Shaping a minibinder against an E. coli ANR regulator

The target is an ANR family transcriptional regulator from Escherichia coli, or possibly one domain of it. The binding site is almost entirely helical, mixing exposed aromatic rings with polar and charged side chains.

Target sequence: MNQDKAIYLENKYFSPANEAVRLEREGDYIGAWKKWNDALHYAKGENIDWCIARAEYCKKTGRF

Starting binder, 88 residues long: MEEIRRLILELVDRAERAVEELPDEEARRILRDLLREVRRAVEGRASPAGYREVMRAIDRVAMEMPPKKKGEADEYLNSIHGLLAELV

Co-folded model of the target and the binder:
């Protein structure tokens, strides 16, 4: 595993964010919303607004 | 930040392969065009504003295209977005 993968794996943002994406695809918008909020704890810069927007999308789409 | 750019380009390659497996022709066309824009910006070493423009394009697709139509390409696009955020 090279250094580029280590940067990706060591950043705590990507795991919950990608889990949120998988949950959206499965139709679990409540679960996705929770995972976007988990990712938000680690988000920096532009990823902050991204998580907020994706979490709002989950609420609207999941109607909760 | 050549390491981040290289990783983004690897993710673009993987996303392009995932896109070609999607059944929806319109989704494939839209996602291909998006990934081409990502590749162009990264290979051309766009300014932070250029990266933000590409990130906004990813945002639009994420909000307008249903998750099922993006398949596994969606995770690659999310990772690409997050890595682009490191370049702005």
């Amino acid at each position: 595993m090279n250094q580029d993968k280590a940067i990706y794996l060591e950043n705590k943002y990507f795991s919950p964010a990608n889990e949120a994406v998988r949950l959206e695809r499965e139709g679990d918008y409540i679960g996705a919303w929770k995972k976007w909020n988990d990712a938000l704890h680690y988000a920096k810069g532009e990823n902050i607004d991204w998580c907020i927007a994706r979490a709002e999308y989950c609420k609207k789409t999941g109607r909760f | 930040m050549e390491e981040i750019r290289r990783l983004i380009l690897e993710l673009v390659d993987r996303a392009e392969r995932a896109v070609e497996e999607l059944p929806d022709e319109e989704a494939r066309r839209i996602l291909r065009d998006l990934l081409r824009e990502v590749r162009r910006a990264v290979e051309g070493r766009a300014s932070p504003a250029g990266y933000r423009e590409v990130m906004r394009a990813i945002d639009r697709v994420a909000m307008e295209m249903p998750p099922k139509k993006k398949g596994e390409a969606d995770e690659y696009l999310n990772s690409i977005h997050g890595l682009l955020a490191e370049l702005v």

Every structure and every shift in binding described here comes from computation, not experiment. Each round mutates the incumbent, the best design so far. At the start, the binder's third helix lies across the target's Glu46 and Trp50, its fourth runs past the target's Asn18, Val21 and Arg25, and its first touches the target's Tyr8.

Problem: The binder's His81, in helix 4, hydrogen-bonds to the target's Asn47 and rests on Trp50. What does His81→Arg do?

Solution: The modelled interaction gets stronger, and Arg81 is carried forward. It keeps the same partners, while new hydrogen bonds form elsewhere to the target's Arg54 and Ala17 and some other contacts lapse. These exchanges offer no clear explanation for the gain.

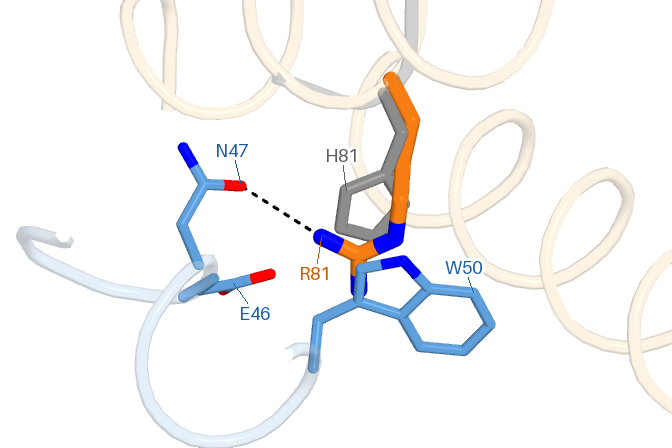
His81→Arg with the old side chain in gray, the new one in orange, and target residues Glu46, Asn47 and Trp50 in blue. Here and below, any dashes link polar atoms that lie close in one sampled model; the text follows the consensus of the predictions, so the two can differ.

Problem: Glu72, early in the binder's helix 4, only grazes the target's Arg25. How does Glu72→Pro fare?

Solution: The mutation is computed to be unfavorable and is dropped. Proline grazes Arg25 too, but the binder's nearby Glu75 loses its packing against the target's Val21. Proline's rigid ring may distort the start of the helix.

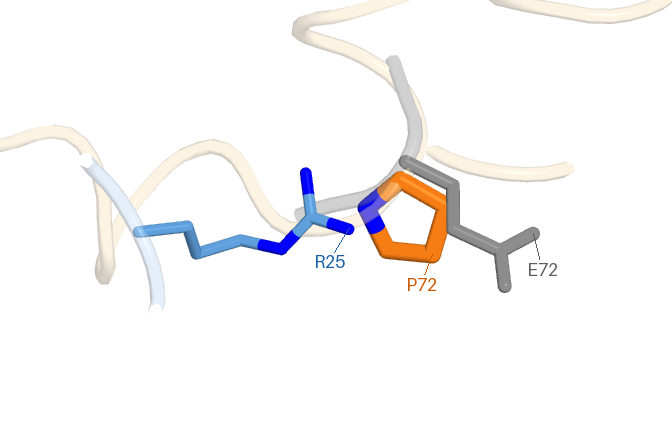
Glu72→Pro beside the target's Arg25.

Problem: The binder's Asp59, in helix 3, lies against the target's Trp50, and its loop residue Lys68 skims the target's Arg25. What follows from Asp59→Val with Lys68→Ala?

Solution: Predicted binding weakens, so the incumbent stays. Both replacements keep their partners, but the binder's Ala62 loses its backbone hydrogen bond to the target's Arg54. Neither mutation can be singled out.

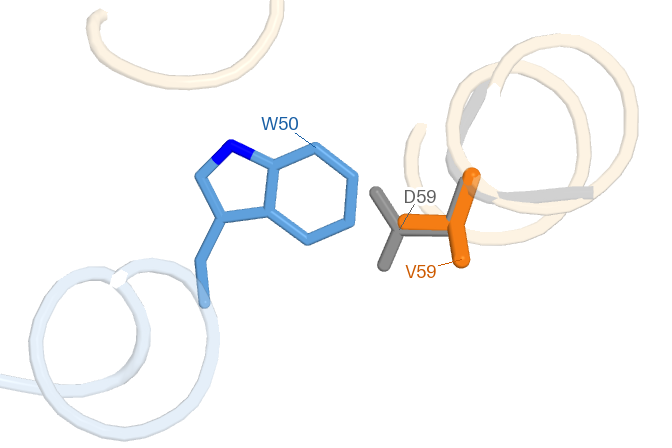
Asp59→Val beside the target's Trp50.

Problem: Arg14, in the binder's helix 1, has no lasting contact with the target. What happens when Arg14→Glu reverses its charge?

Solution: The modelled interaction is essentially unchanged, and Arg14 stays. The glutamate forms a salt bridge with the target's Lys5, but hydrogen bonds to the target's Asn11 and Ala17 disappear. The gains and losses may cancel.

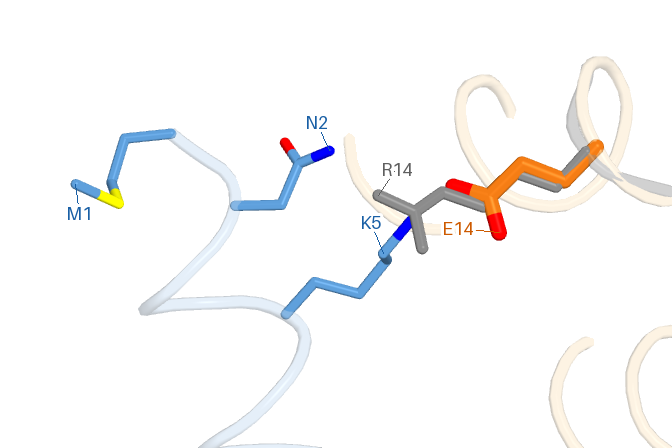
Arg14→Glu with the target's Met1, Asn2 and Lys5.

Problem: The binder's Leu7, in helix 1, touches the target's Ile7 and Tyr8, while its Met63, in helix 3, scarcely reaches Arg54. What comes of Leu7→Val with Met63→Phe?

Solution: The pair is computed to be favorable, and both join the incumbent. Val7 meets the target's Asp4 and Tyr8, and Phe63 spreads across the target's Trp50, Ala53, Arg54 and Tyr57. A flat ring plausibly suits this aromatic patch, although its contribution is not isolated.

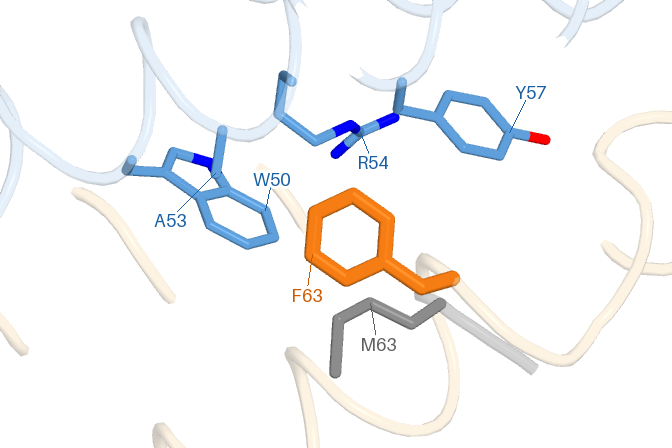
Met63→Phe with the target's Trp50, Ala53, Arg54 and Tyr57.

Problem: In the binder's helix 4, Glu75 forms a salt bridge with the target's Arg25 and contacts Asn18 and Val21, while Ala85 brushes the target's Glu46 and Asn47. What about Glu75→Met with Ala85→Leu?

Solution: The modelled interaction gets much weaker, and both are discarded. No reliable bound arrangement emerges. Methionine cannot form the salt bridge, a likely cost, though the larger leucine could also contribute.

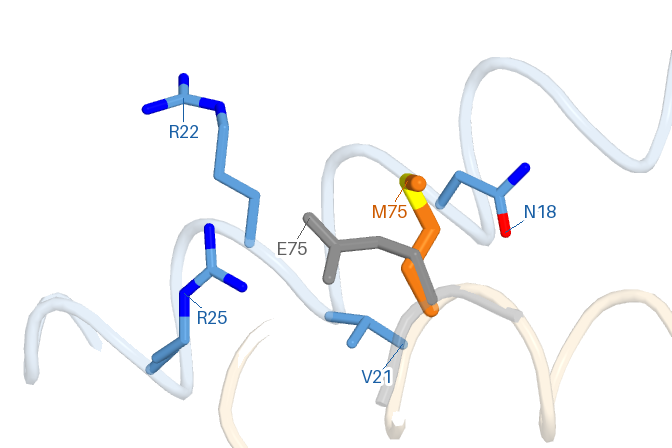
Glu75→Met with the target's Asn18, Val21, Arg22 and Arg25.

Problem: The binder's Glu72 still makes only glancing contact with the target's Arg25. What is the effect of Glu72→Trp?

Solution: Computed binding is weaker, so Glu72 remains. Despite its size, tryptophan hardly engages Arg25. Both it and proline remove a negative charge near that arginine, so a loose electrostatic attraction may explain both results.

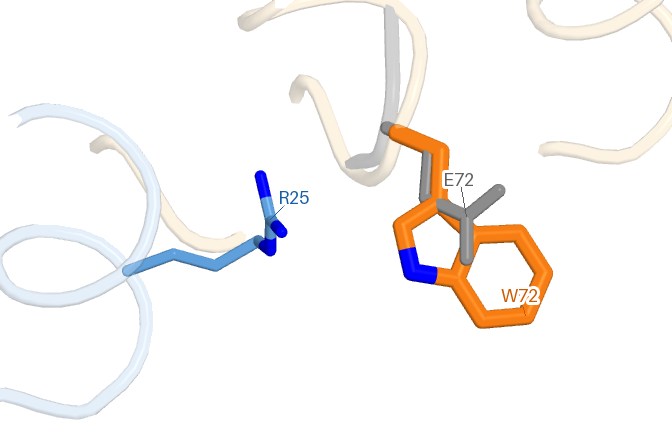
Glu72→Trp beside the target's Arg25.

Problem: The binder's Ala62, in helix 3, and Arg81 both touch the target's Trp50, and Arg81 now hydrogen-bonds to the target's Glu46 backbone. How do Ala62→Gly and Arg81→Lys fare together?

Solution: They are computed to be strongly unfavorable, and neither is kept. The binder's placement becomes uncertain. Glycine removes a methyl group and tends to loosen helices, while lysine lacks arginine's flat, hydrogen-bonding tip, so either could undermine the packing around Trp50.

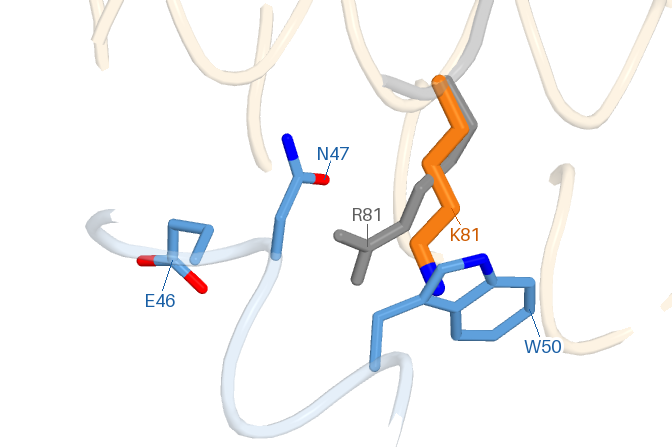
Arg81→Lys overlaid on the earlier design's pose, with the target's Glu46, Asn47 and Trp50.

Problem: Asn78, in the binder's helix 4, hydrogen-bonds to the target's Asn18 and Trp50 and sits against Val21. What does Asn78→Arg do?

Solution: Predicted binding falls sharply, and the incumbent stands. There is no trustworthy complex to inspect. Asparagine's short amide links two target helices, and arginine is probably too long for that space.

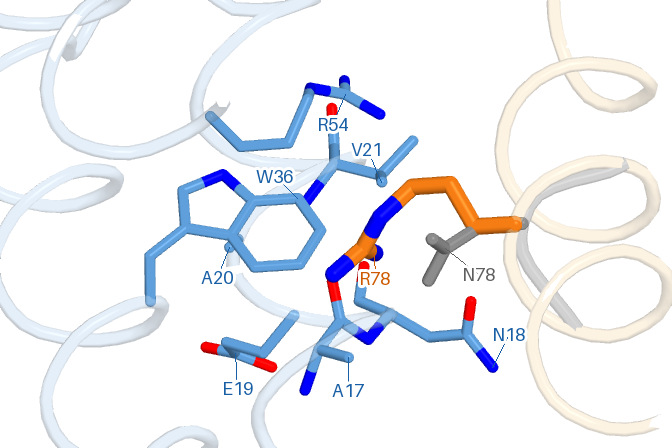
Asn78→Arg overlaid on the earlier pose, with target residues including Ala17, Asn18, Val21 and Trp36.

Problem: The binder's Glu3, in helix 1, touches the target's Ile7, and its Leu83, in helix 4, meets the target's Tyr8 and Phe14. What results from Glu3→Thr with Leu83→Phe?

Solution: The modelled interaction holds about level, and neither is adopted. Phe83 adds contact with Ile7 while Thr3 largely withdraws from it, perhaps an even trade.

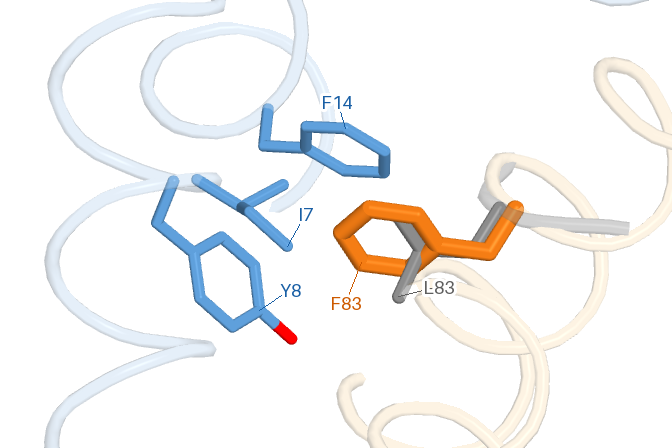
Leu83→Phe with the target's Ile7, Tyr8 and Phe14.

Problem: The binder's Asp59 rests on the target's Trp50. Its Asp74, in helix 4, touches the target's Val21, close to the similarly charged Glu24. What happens with Asp59→Glu and Asp74→Ala?

Solution: Computed binding is far weaker, so both aspartates stay. The variant has no dependable placement. Any relief of charge repulsion is apparently outweighed, perhaps by crowding at Trp50 or lost packing at Val21.

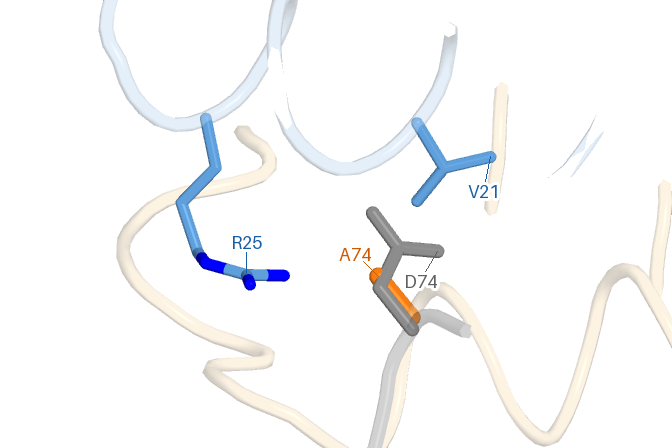
Asp74→Ala overlaid on the earlier pose, with the target's Val21 and Arg25.

Problem: The binder's Glu75 pairs with the target's Arg25 and touches Asn18 and Val21. What does Glu75→Gln, similar in shape but neutral, do?

Solution: The modelled interaction gets much weaker, and Glu75 is retained. Glutamine still touches Val21, but leaves Asn18 and replaces the salt bridge with a hydrogen bond. Together with the methionine variant, this suggests that the negative charge itself matters.

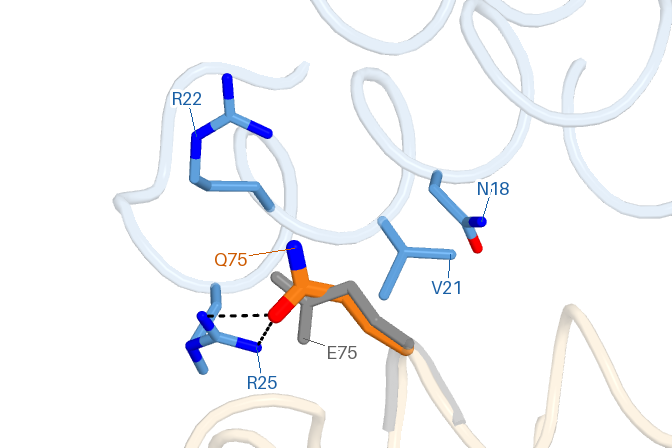
Glu75→Gln with the target's Asn18, Val21, Arg22 and Arg25.

Problem: Arg52, in the binder's helix 3, forms a salt bridge with the target's Glu46. How does Arg52→Glu fare?

Solution: This reversal is computed to be highly unfavorable and is set aside. The binder cannot be placed with confidence. The likely cause is that an attractive pair becomes two negative charges facing each other.

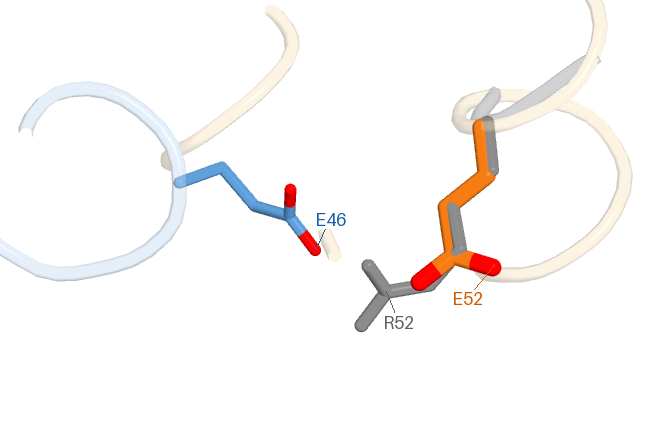
Arg52→Glu overlaid on the earlier pose, with the target's Glu46.

Problem: The binder's Phe63 covers the target's Trp50, Ala53, Arg54 and Tyr57, and its loop residue Pro67 lies against the target's Glu24 and Arg25. What follows from Phe63→Met with Pro67→Ala?

Solution: Predicted binding drops steeply, leaving the incumbent in place. Met63 only skims Arg54, and Ala67 keeps Arg25 but loses Glu24. Thinner packing at both positions is a plausible cause, though their shares cannot be separated.

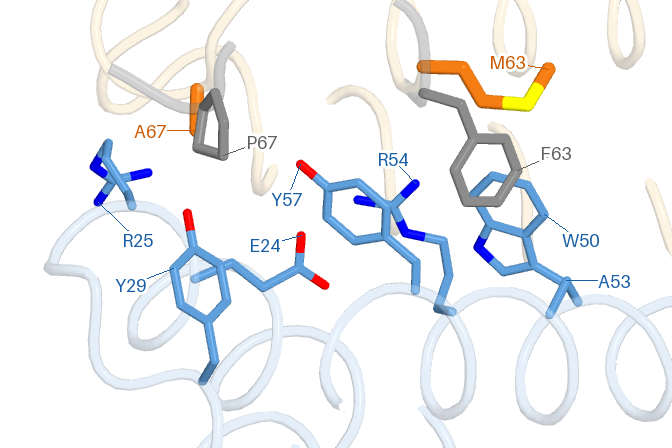
Phe63→Met and Pro67→Ala with target residues including Glu24, Arg25, Trp50, Arg54 and Tyr57.

Problem: The binder's Met1 makes no persistent target contact, and its Ala62 touches the target's Trp50. What comes of Met1→Ser with Ala62→Phe?

Solution: The modelled interaction gets stronger, and both are carried forward. Ser1 stays unengaged, while Phe62 reaches the target's Val21, Trp50 and Arg54 and hydrogen-bonds to Arg54 through its backbone. The binder's Phe63 gives up some packing, but its Asp74 gains a salt bridge to the target's Arg25. The contacts point toward the new ring, though it is not tested alone.

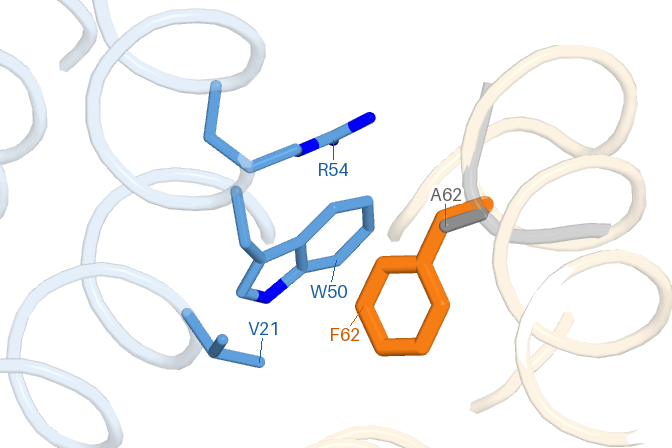
Ala62→Phe with the target's Val21, Trp50 and Arg54.

Problem: In the binder's helix 4, Ser79 hydrogen-bonds to the target's Asn18, and the Gly82 backbone to the target's Asn47. What do Ser79→Ala and Gly82→Ala do?

Solution: The pair is computed to be very unfavorable and is dropped. Both hydrogen bonds vanish. Ala79 brushes the target's Tyr8 and Phe14, and Ala82 meets the target's Tyr13 and Phe14. These nonpolar contacts seem a poor substitute for a close polar fit.

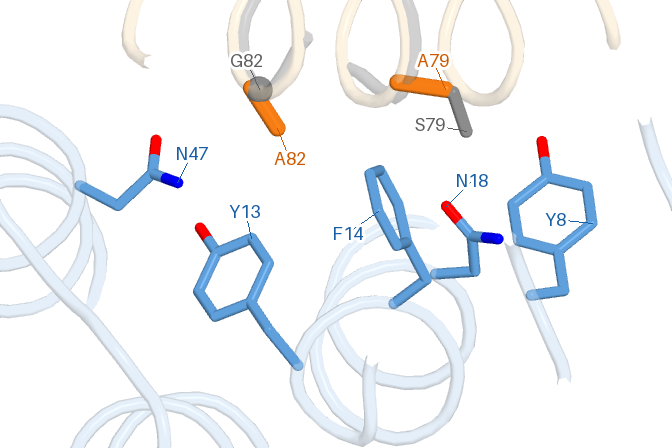
Ser79→Ala and Gly82→Ala with the target's Tyr8, Tyr13, Phe14, Asn18 and Asn47.

Problem: The binder's Phe62 spans the target's Val21, Trp50 and Arg54, while its Asp74 touches Val21 and pairs with the target's Arg25. What about Phe62→Ala with Asp74→Ala?

Solution: Modelled binding weakens, and the incumbent holds. Ala62 keeps Trp50 and the backbone bond to Arg54, but both positions lose Val21, and the salt bridge goes. Those losses probably explain the decline. Ala74 still allows a defined complex here, hinting that Glu59 contributes to the earlier loss of placement.

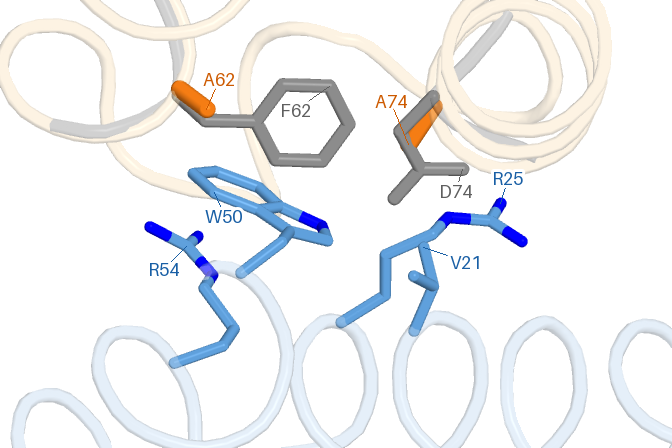
Phe62→Ala and Asp74→Ala with the target's Val21, Arg25, Trp50 and Arg54.

Problem: The binder's Lys68 now hydrogen-bonds to the target's Arg25 backbone, and its Gly82 backbone to the target's Asn47. How does Lys68→Trp with Gly82→Gln fare?

Solution: The modelled interaction gets far weaker, and neither is kept. No convincing bound position is found. Both variants that give position 82 a side chain fare badly, suggesting limited room there, although each carries another mutation.

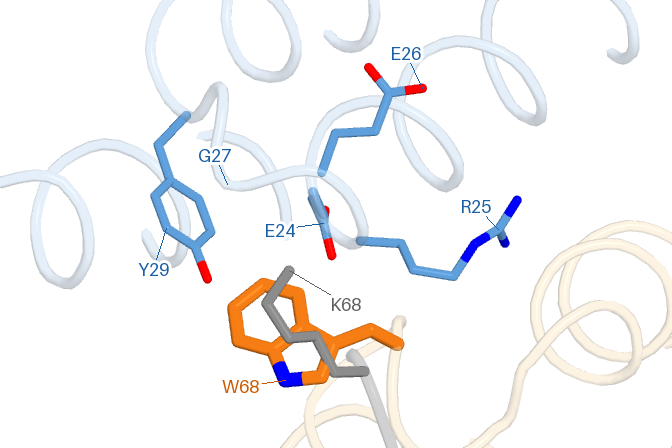
Lys68→Trp overlaid on the earlier pose, with target residues including Glu24, Arg25, Glu26 and Tyr29.

The best design overall carries Met1→Ser, Leu7→Val, Ala62→Phe, Met63→Phe and His81→Arg. Its predicted binding is far stronger than the starting design's, and its interface is modelled with confidence.

Final sequence: SEEIRRVILELVDRAERAVEELPDEEARRILRDLLREVRRAVEGRASPAGYREVMRAIDRVFFEMPPKKKGEADEYLNSIRGLLAELV

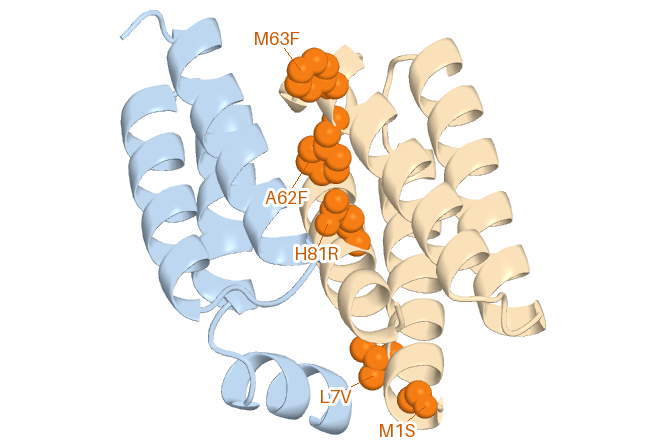
The final complex, with the target in pale blue, the binder in pale orange and side chains that differ from the start as orange spheres.

The predictions favor a binder that surrounds the target's Trp50 with broad, flat side chains: arginine at binder position 81 and phenylalanine at 62 and 63, though each ring arrives alongside another mutation. They also favor complementary charges, with the binder's Arg52 facing the target's Glu46, and its Asp74 and Glu75 facing the target's Arg25. Along helix 4, they favor compact residues, with the binder's Asn78, Ser79 and Gly82 supplying hydrogen bonds to the target's Asn18, Trp50 and Asn47.

They argue against neutralizing binder position 75, reversing the charge at 52, putting arginine at 78, or replacing Glu72 with proline or tryptophan. Paired mutations suggest, less firmly, leaving the binder's Asp59, Pro67, Lys68, Ser79 and Gly82 alone. Variants that add contacts near the target's Lys5 and Ile7 bring no clear computed benefit, so extra bulk seems best placed around the target's Trp50.